# Shaping a nanobody interface against an archaeal nucleotidyltransferase domain protein

Target, a nucleotidyltransferase domain protein from Archaea: MFVVAVAYVKTIAQFKDRLVKEFEDWIESIVLYGSVAKNKTHRNSDIDILLVTRDNDKRLYDKISKIRTKIDLENNTLTSLVHMSSEELERYIKLGSPFVKSVAEEGVILYDSGIFKKFRESLVIKG

Starting nanobody (VHH): QVQLVESGGGLVQAGGSLRLSCAASGSNFLFYLMGWYRQAPGKQREVVATSLLVAFINYADSVKGRFTISRDNDKNTVDLQMNNLKPEDTADYYCRATDYSDAEREIDYWGQGTQVTVSS

Co-folded model of the target and the binder:
Amino acid sequence: MFVVAVAYVKTIAQFKDRLVKEFEDWIESIVLYGSVAKNKTHRNSDIDILLVTRDNDKRLYDKISKIRTKIDLENNTLTSLVHMSSEELERYIKLGSPFVKSVAEEGVILYDSGIFKKFRESLVIKG
Amino acid sequence: QVQLVESGGGLVQAGGSLRLSCAASGSNFLFYLMGWYRQAPGKQREVVATSLLVAFINYADSVKGRFTISRDNDKNTVDLQMNNLKPEDTADYYCRATDYSDAEREIDYWGQGTQVTVSS
Repeated sequence: MFVVAVAYVKTIAQFKDRLVKEFEDWIESIVLYGSVAKNKTHRNSDIDILLVTRDNDKRLYDKISKIRTKIDLENNTLTSLVHMSSEELERYIKLGSPFVKSVAEEGVILYDSGIFKKFRESLVIKG
Repeated sequence: QVQLVESGGGLVQAGGSLRLSCAASGSNFLFYLMGWYRQAPGKQREVVATSLLVAFINYADSVKGRFTISRDNDKNTVDLQMNNLKPEDTADYYCRATDYSDAEREIDYWGQGTQVTVSS
């Protein structure tokens, strides 16, 4: 109930703040999606995060994954992290990926360099 | 500092509808617990509806199915659509924002309120 909702917000805010502070030059977008973004939360709902970055630097991703795990442990939450580069995002957009389209239509942008907002706007024009 | 400005109150007949709106200033709106509270004459202020992000919405039992809270994180607004209004819904309605992004402090902000009167 309310305690669970506060734990989710603390995890999301802490994760976004740590990532932006420590990896701002590498991160292009952080987007919340799934049941938490769609107001369909049940017990055991994951926090679903799409992380878009400039490239696929595994060392930086591994650091972020450890941060995710630490914050989840502290708040008793579960964060599912989906990662792609901006080049991969653009490719999935061109291919018409149902996943990427769903995230664009229903997701909550937590941080964005502008790349994800432009994509979302292109869907409105095309539609 | 966050400023909250309510609008949309008024006089309405029982069974009618009103839409309240609250505009918030500030850069952390996404992480605010936004809420509508009400206070009838001689009673304590009570929660009506709250919204944290898009997903965490709660209603008082007395308004479930009749009232709908919604927020627009781009415009920094939170609305309360009130349908099938009853005389017992008559109250001053207040917008509240609680900033949970600060791990050390929870900071509460309140609007000045808007009056809703439901006549029989």

Residues are numbered sequentially along each chain, without an antibody numbering scheme. The site takes in the target's N-terminal helix and its stretch from V36 to T41. At the start, the nanobody's CDR1 and CDR3 rest against the helix, while CDR2 spans both regions.

All structures and outcomes here are computed, and none has been measured in a lab. Each variant is built on, and compared with, the best design so far, called the working design.

## CDR1 and the CDR2 tip

F31L+V54A, in CDR1 and CDR2 respectively, ranks about level with the starting design and is not kept. F31 lies across target I12, A13 and K16, whereas leucine reaches only A13. Position 54 hardly meets the target as either valine or alanine. The contacts don't explain why the smaller footprint costs so little.

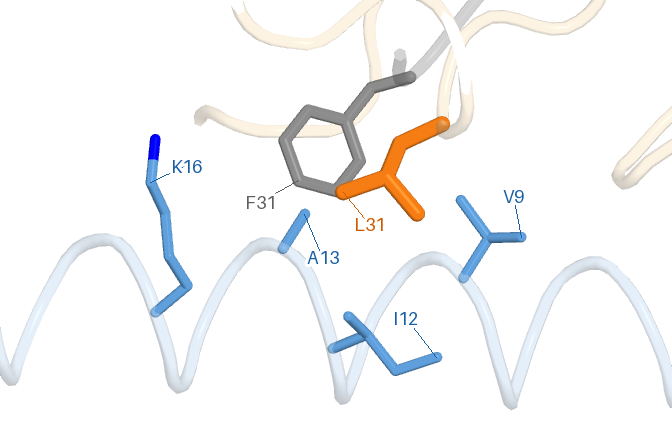
F31L is shown beside target V9, I12, A13 and K16, with the old side chain gray, the new one orange and target residues blue. Here and below, any dashes link polar atoms that lie close in one sampled model; some don't hold up in repeat predictions, and the text doesn't count them.

A55D, in CDR2, is computed to be neutral, so alanine stays. Aspartate sits against target N39 as alanine does, while the neighboring binder residue F56 loses touch with target V36. This polar loop seems to tolerate a charge without rewarding it.

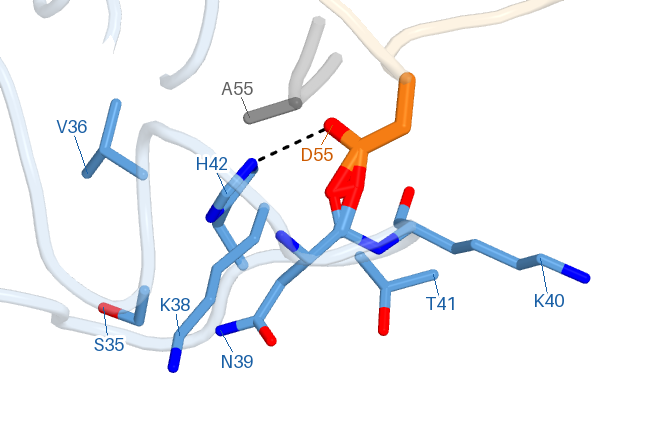
A55D is shown with target V36, K38, N39, K40 and T41.

F56L, one residue along, makes no real predicted difference and is set aside. The phenyl ring contacts target A5, Y8, V36 and T41. Leucine keeps only A5, but its backbone hydrogen-bonds to target N39, which may offset the lost packing.

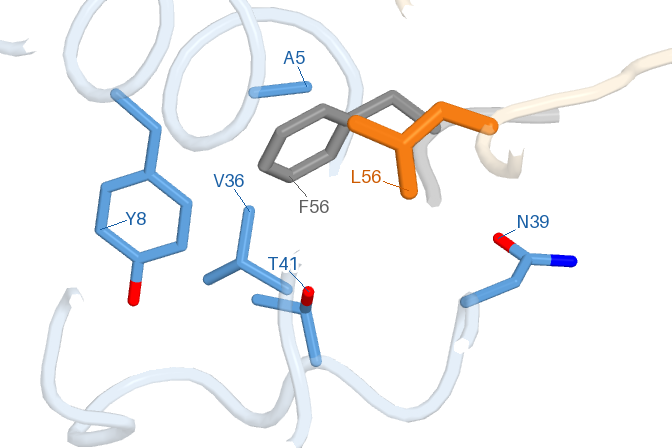
F56L is shown among target A5, Y8, V36, N39 and T41.

V54L+A55G is a predicted gain and becomes the working design. V54 only grazes the target, but the longer L54 reaches target V36, which binder F56 gives up. G55 trades alanine's packing against target N39 for a backbone hydrogen bond to it.

Over in CDR3, A103 now meets target Q14 and E106 forms a salt bridge with target K10, suggesting that the whole nanobody settles a little differently. Since the changes arrive together, neither can take the credit alone.

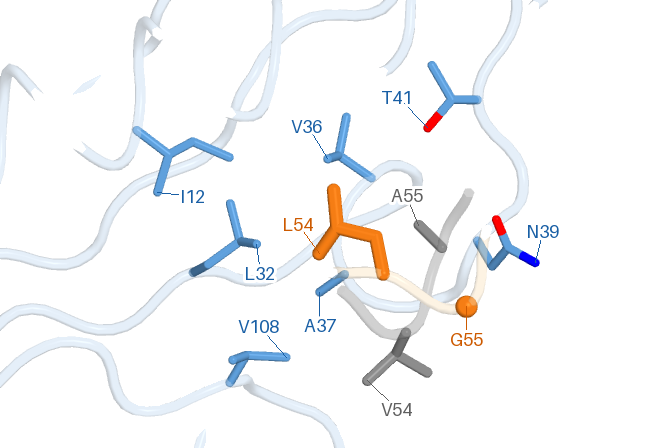
V54L+A55G is shown with target V36, A37, N39, T41 and V108.

F56I leaves the ranking essentially where it is, and phenylalanine is retained. In this working design, F56 packs only against target A5, and isoleucine does the same. Another hydrophobic side chain is apparently enough for that limited job.

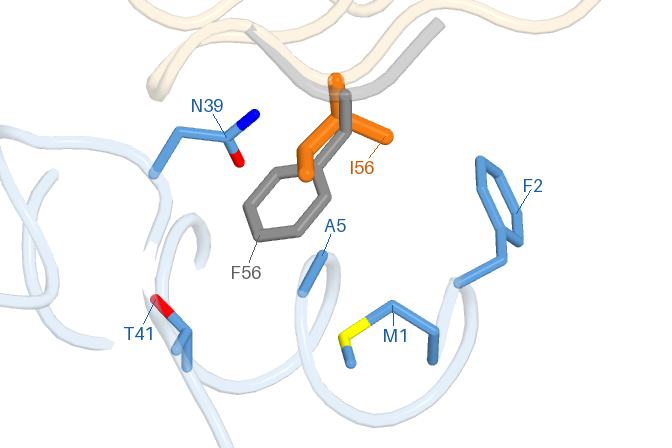
F56I is shown near target M1, F2, A5, N39 and T41.

## The CDR2 turn and the target's N39–T41 loop

L54G is predicted to bind better and is carried forward, giving glycines at both 54 and 55. Leucine's contact with target V36 disappears, as do those of binder F31 with target L110 and binder A103 with target Q14. In exchange, the G54 backbone hydrogen-bonds with target T41, including a link between the main chains. Glycine has no side chain and can adopt angles that other residues find costly, which probably lets the turn approach closely enough to bond.

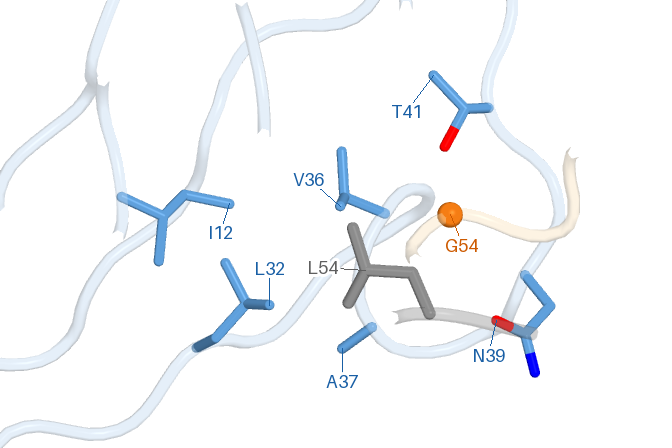
L54G is shown with target V36, A37, N39 and T41.

G54Y ranks far lower and is dropped. Tyrosine lies against target V108, and the hydrogen bonding to target T41 is gone. The new hydrophobic contact appears to be a poor substitute for a close backbone fit.

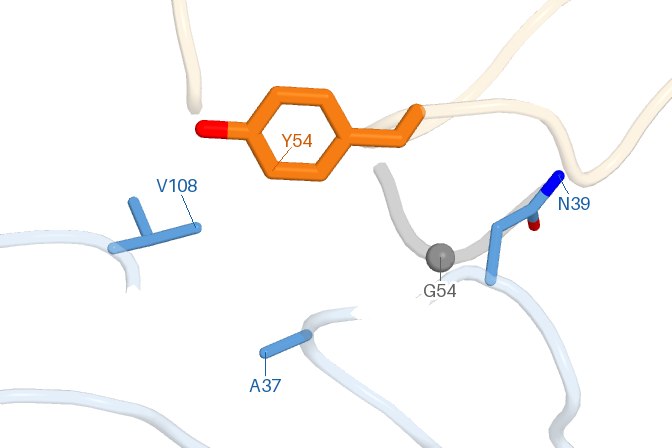
G54Y is shown near target A37, N39 and V108, with the old binder laid onto the new pose.

G54N+G55H is computed to be strongly unfavorable, so the glycines remain. In the working design, their backbones bond to target T41 and N39. The variant cannot be placed reliably on the target, leaving no new contacts to interpret. Added side chains may disrupt the turn, though the effects of the two cannot be separated.

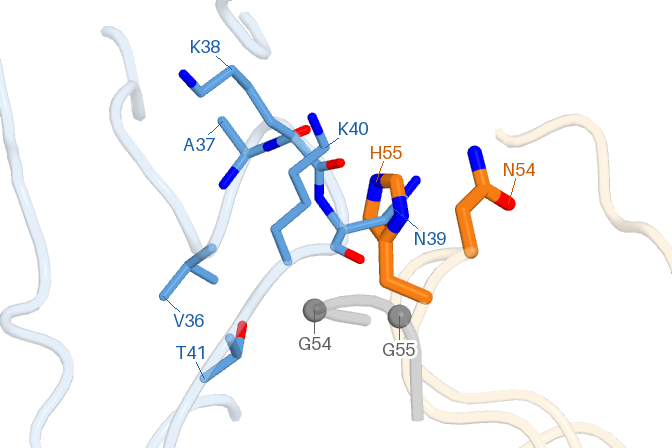
G54N+G55H is shown by target V36 through T41, with the variant laid onto the earlier design's pose.

## Along the target's N-terminal helix

L52I, in CDR2, brings a large predicted loss and is rejected. Leucine touches target A5, V6 and V9, while isoleucine keeps only V9. Binder T50 and L53 pick up target F2 and I12 respectively, but G54 loses its hydrogen bonding to target T41. Isoleucine branches right next to the backbone, so even this conservative change may push the nearby turn out of position.

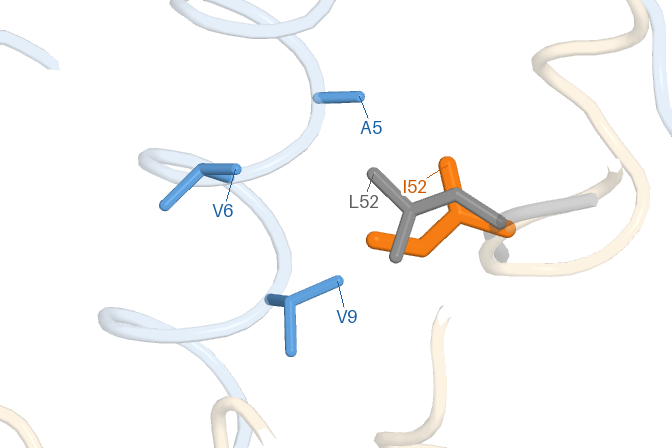
L52I is shown against target A5, V6 and V9.

L52Y+S101A, pairing CDR2 and CDR3 changes, is predicted to bind worse and is not adopted. Tyrosine covers target A5, V6 and V9 just as leucine does, and position 101 makes only glancing contact before and after. Crowding by the larger ring is possible, but the contacts do not reveal the cause.

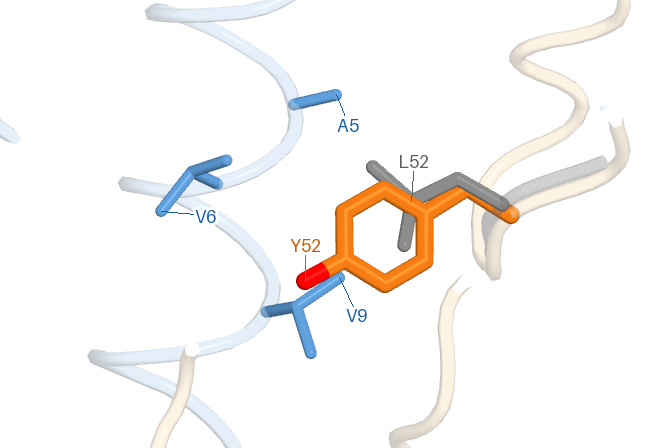
L52Y is shown against target A5, V6 and V9.

F31L+A103S, in CDR1 and CDR3, comes out about even, leaving the working design unchanged. Leucine retains target I12 and A13 but gives up V9 and K16, and position 103 stays at the fringe. Binder N28 gains a hydrogen bond to target K16, and binder S101 meets target A13. These additions may balance both the reduced packing and the loss of G54's main-chain link to target T41.

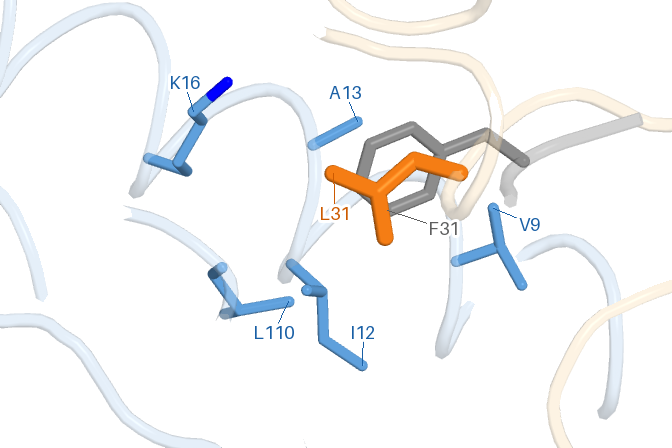
F31L is shown with target V9, I12, A13, K16 and L110.

## Between the target's loop and its V108 strand

G55S, in the CDR2 turn, ranks much lower and is discarded. Locally, serine looks attractive: it keeps the backbone bond to target N39, packs against that residue, and adds hydrogen bonds to the target backbone at V36 and N39. However, binder G54 no longer bonds to target T41. Serine probably holds the turn in a shape that suits its own contacts at its neighbor's expense.

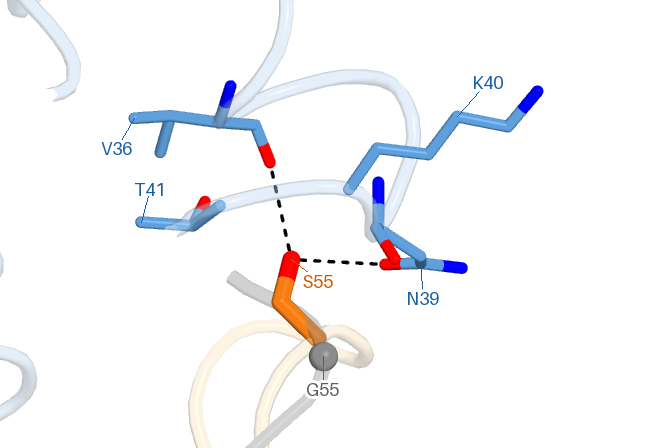
G55S is shown beside target V36, N39, K40 and T41.

With L30I+G54P, the predicted loss is large, and neither change is kept. In CDR1, position 30 shifts from target V108 to L110. Proline at 54 rests on target V108, and the turn loses its hydrogen bonds to target T41 and N39. Proline's rigid ring and missing backbone NH make it the likelier cause, although L30I is not tested alone.

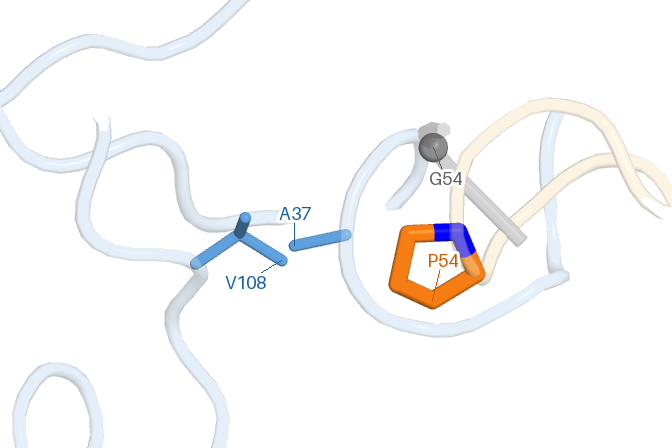
G54P is shown near target A37 and V108, with the old binder laid onto the new pose.

G54Q is predicted to bind far worse, so glycine stays. Like tyrosine and proline, glutamine ends up against target V108 without the bonds to T41. New contacts from binder F31 to target L110 and from the F56 backbone to target N39 do not compensate. When such different residues fare alike, the likely issue is having a side chain here at all.

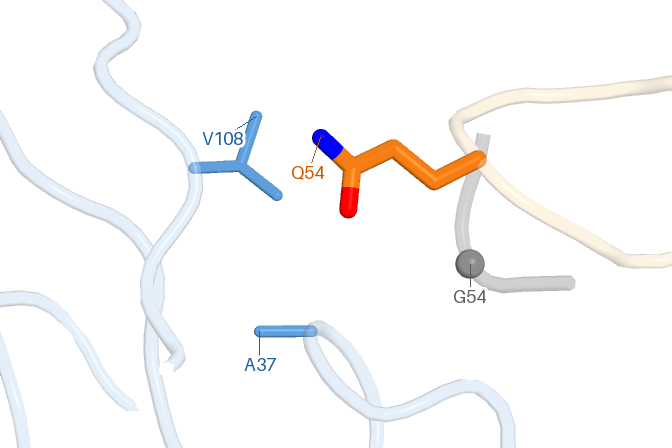
G54Q is shown near target A37 and V108, with the old binder superimposed on the new pose.

## CDR2 and CDR3 on the helix face

L52A is computed to be favorable and joins the working design. Alanine only brushes target A5 and V9, giving up leucine's packing on A5, V6 and V9. Around it, binder L53 gains target I12, F56 gains target V4, and F31 exchanges target V9 for L110. A small residue at 52 plausibly lets its neighbors settle against the target, a reading that also fits the isoleucine and tyrosine variants.

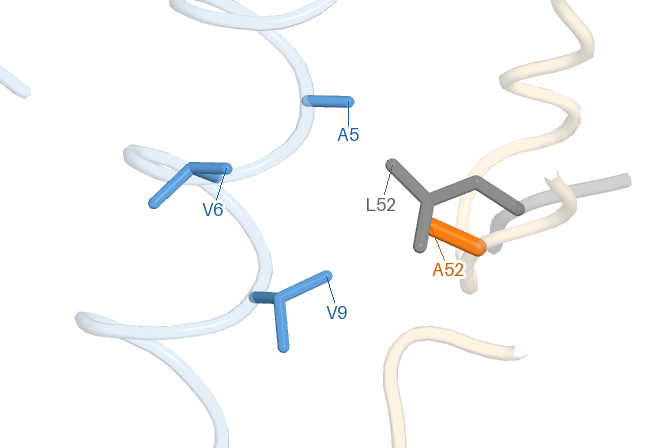
L52A is shown against target A5, V6 and V9.

F56S+Y100V, in CDR2 and CDR3, falls far below the working design and is dropped. By now, F56 contacts target M1, V4, A5, Y8 and T41. Y100 lies on target V6 and K10, with its backbone bonded to target Q14. The variant has no dependable modelled position on the target. Removing so much aromatic surface probably undermines the interface, but each change's share is unknown.

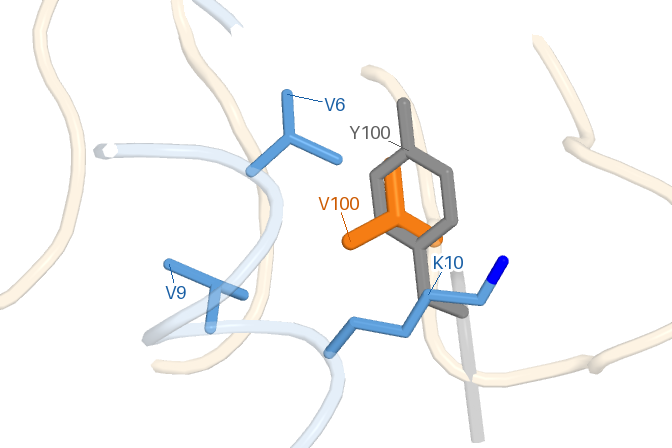
Y100V is shown with target V6, V9 and K10.

S101G+A103R, both in CDR3, is strongly unfavorable in the prediction and is not retained. S101 rests against target D17, which glycine only skims, and arginine at 103 engages target Q14 no more than alanine does. The Y100 backbone bond to target Q14 and the E106 salt bridge to target K10 both disappear. Extra flexibility, extra bulk and charge, or their combination may displace the loop.

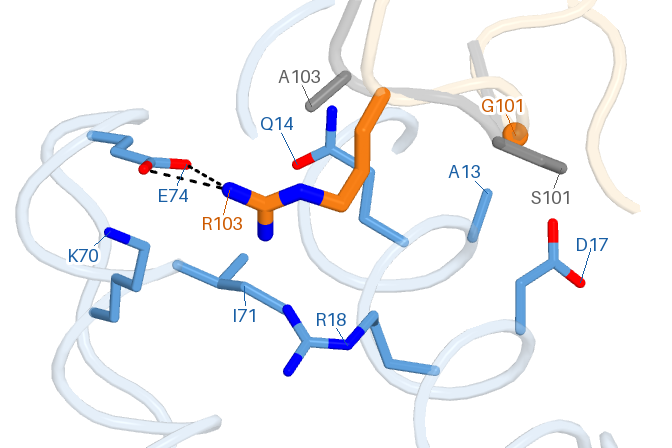
S101G+A103R is shown with target residues including A13, Q14, D17 and R18.

Y100W ranks lower, and tyrosine is kept. Tryptophan preserves the packing on target V6 and K10 and the backbone bond to target Q14, and it also reaches target V9. However, binder E106 loses its salt bridge with target K10. The larger ring may disturb that charge pair at a cost greater than the added packing repays.

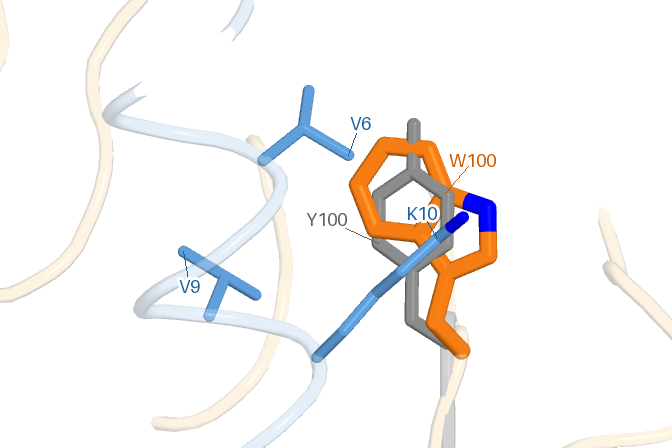
Y100W is shown against target V6, V9 and K10.

## The whole interface

The best design overall carries L52A+V54G+A55G and ranks far higher than the start, with a confidently predicted interface.

Its sequence: QVQLVESGGGLVQAGGSLRLSCAASGSNFLFYLMGWYRQAPGKQREVVATSALGGFINYADSVKGRFTISRDNDKNTVDLQMNNLKPEDTADYYCRATDYSDAEREIDYWGQGTQVTVSS

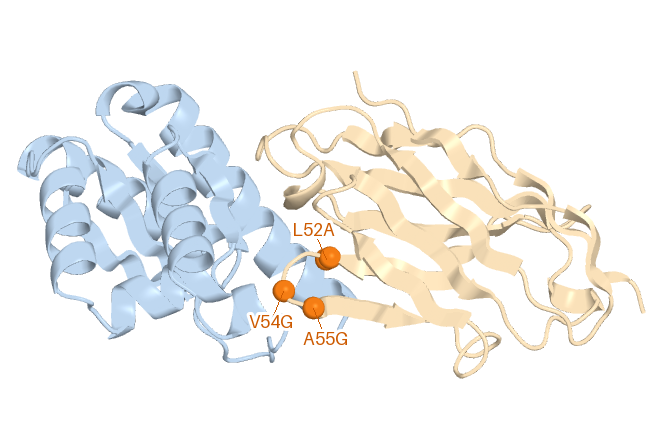
The final complex is shown with the target pale blue, the binder pale orange and the changed positions L52A, V54G and A55G as orange spheres.

The predictions favor broad hydrophobic coverage of the target's N-terminal helix and adjoining strands. In CDR1, L30 meets target V108, F31 covers target I12, A13, K16 and L110, and L33 shares target F2 with binder T50. In CDR2, L53 contacts target I12 and L32, while F56 lies over the start of the helix. Aliphatic replacements at 31 and 56 are tolerated in earlier designs, so hydrophobic character may matter more there than a ring.

In CDR3, the predictions favor tyrosine over tryptophan at 100, within a loop that keeps the Y100 backbone bonded to target Q14, S101 against target D17, and acidic E106 paired with target K10. They disfavor shrinking F56 and Y100 together, as well as combining glycine at 101 with arginine at 103.

The clearest computed preference is for a compact CDR2, with alanine at 52 and glycines at 54 and 55 whose backbones bond to target T41 and N39. To follow that preference, avoid branched or bulky residues at 52 and any side chain in the glycine pair, even one that seems to offer extra contacts.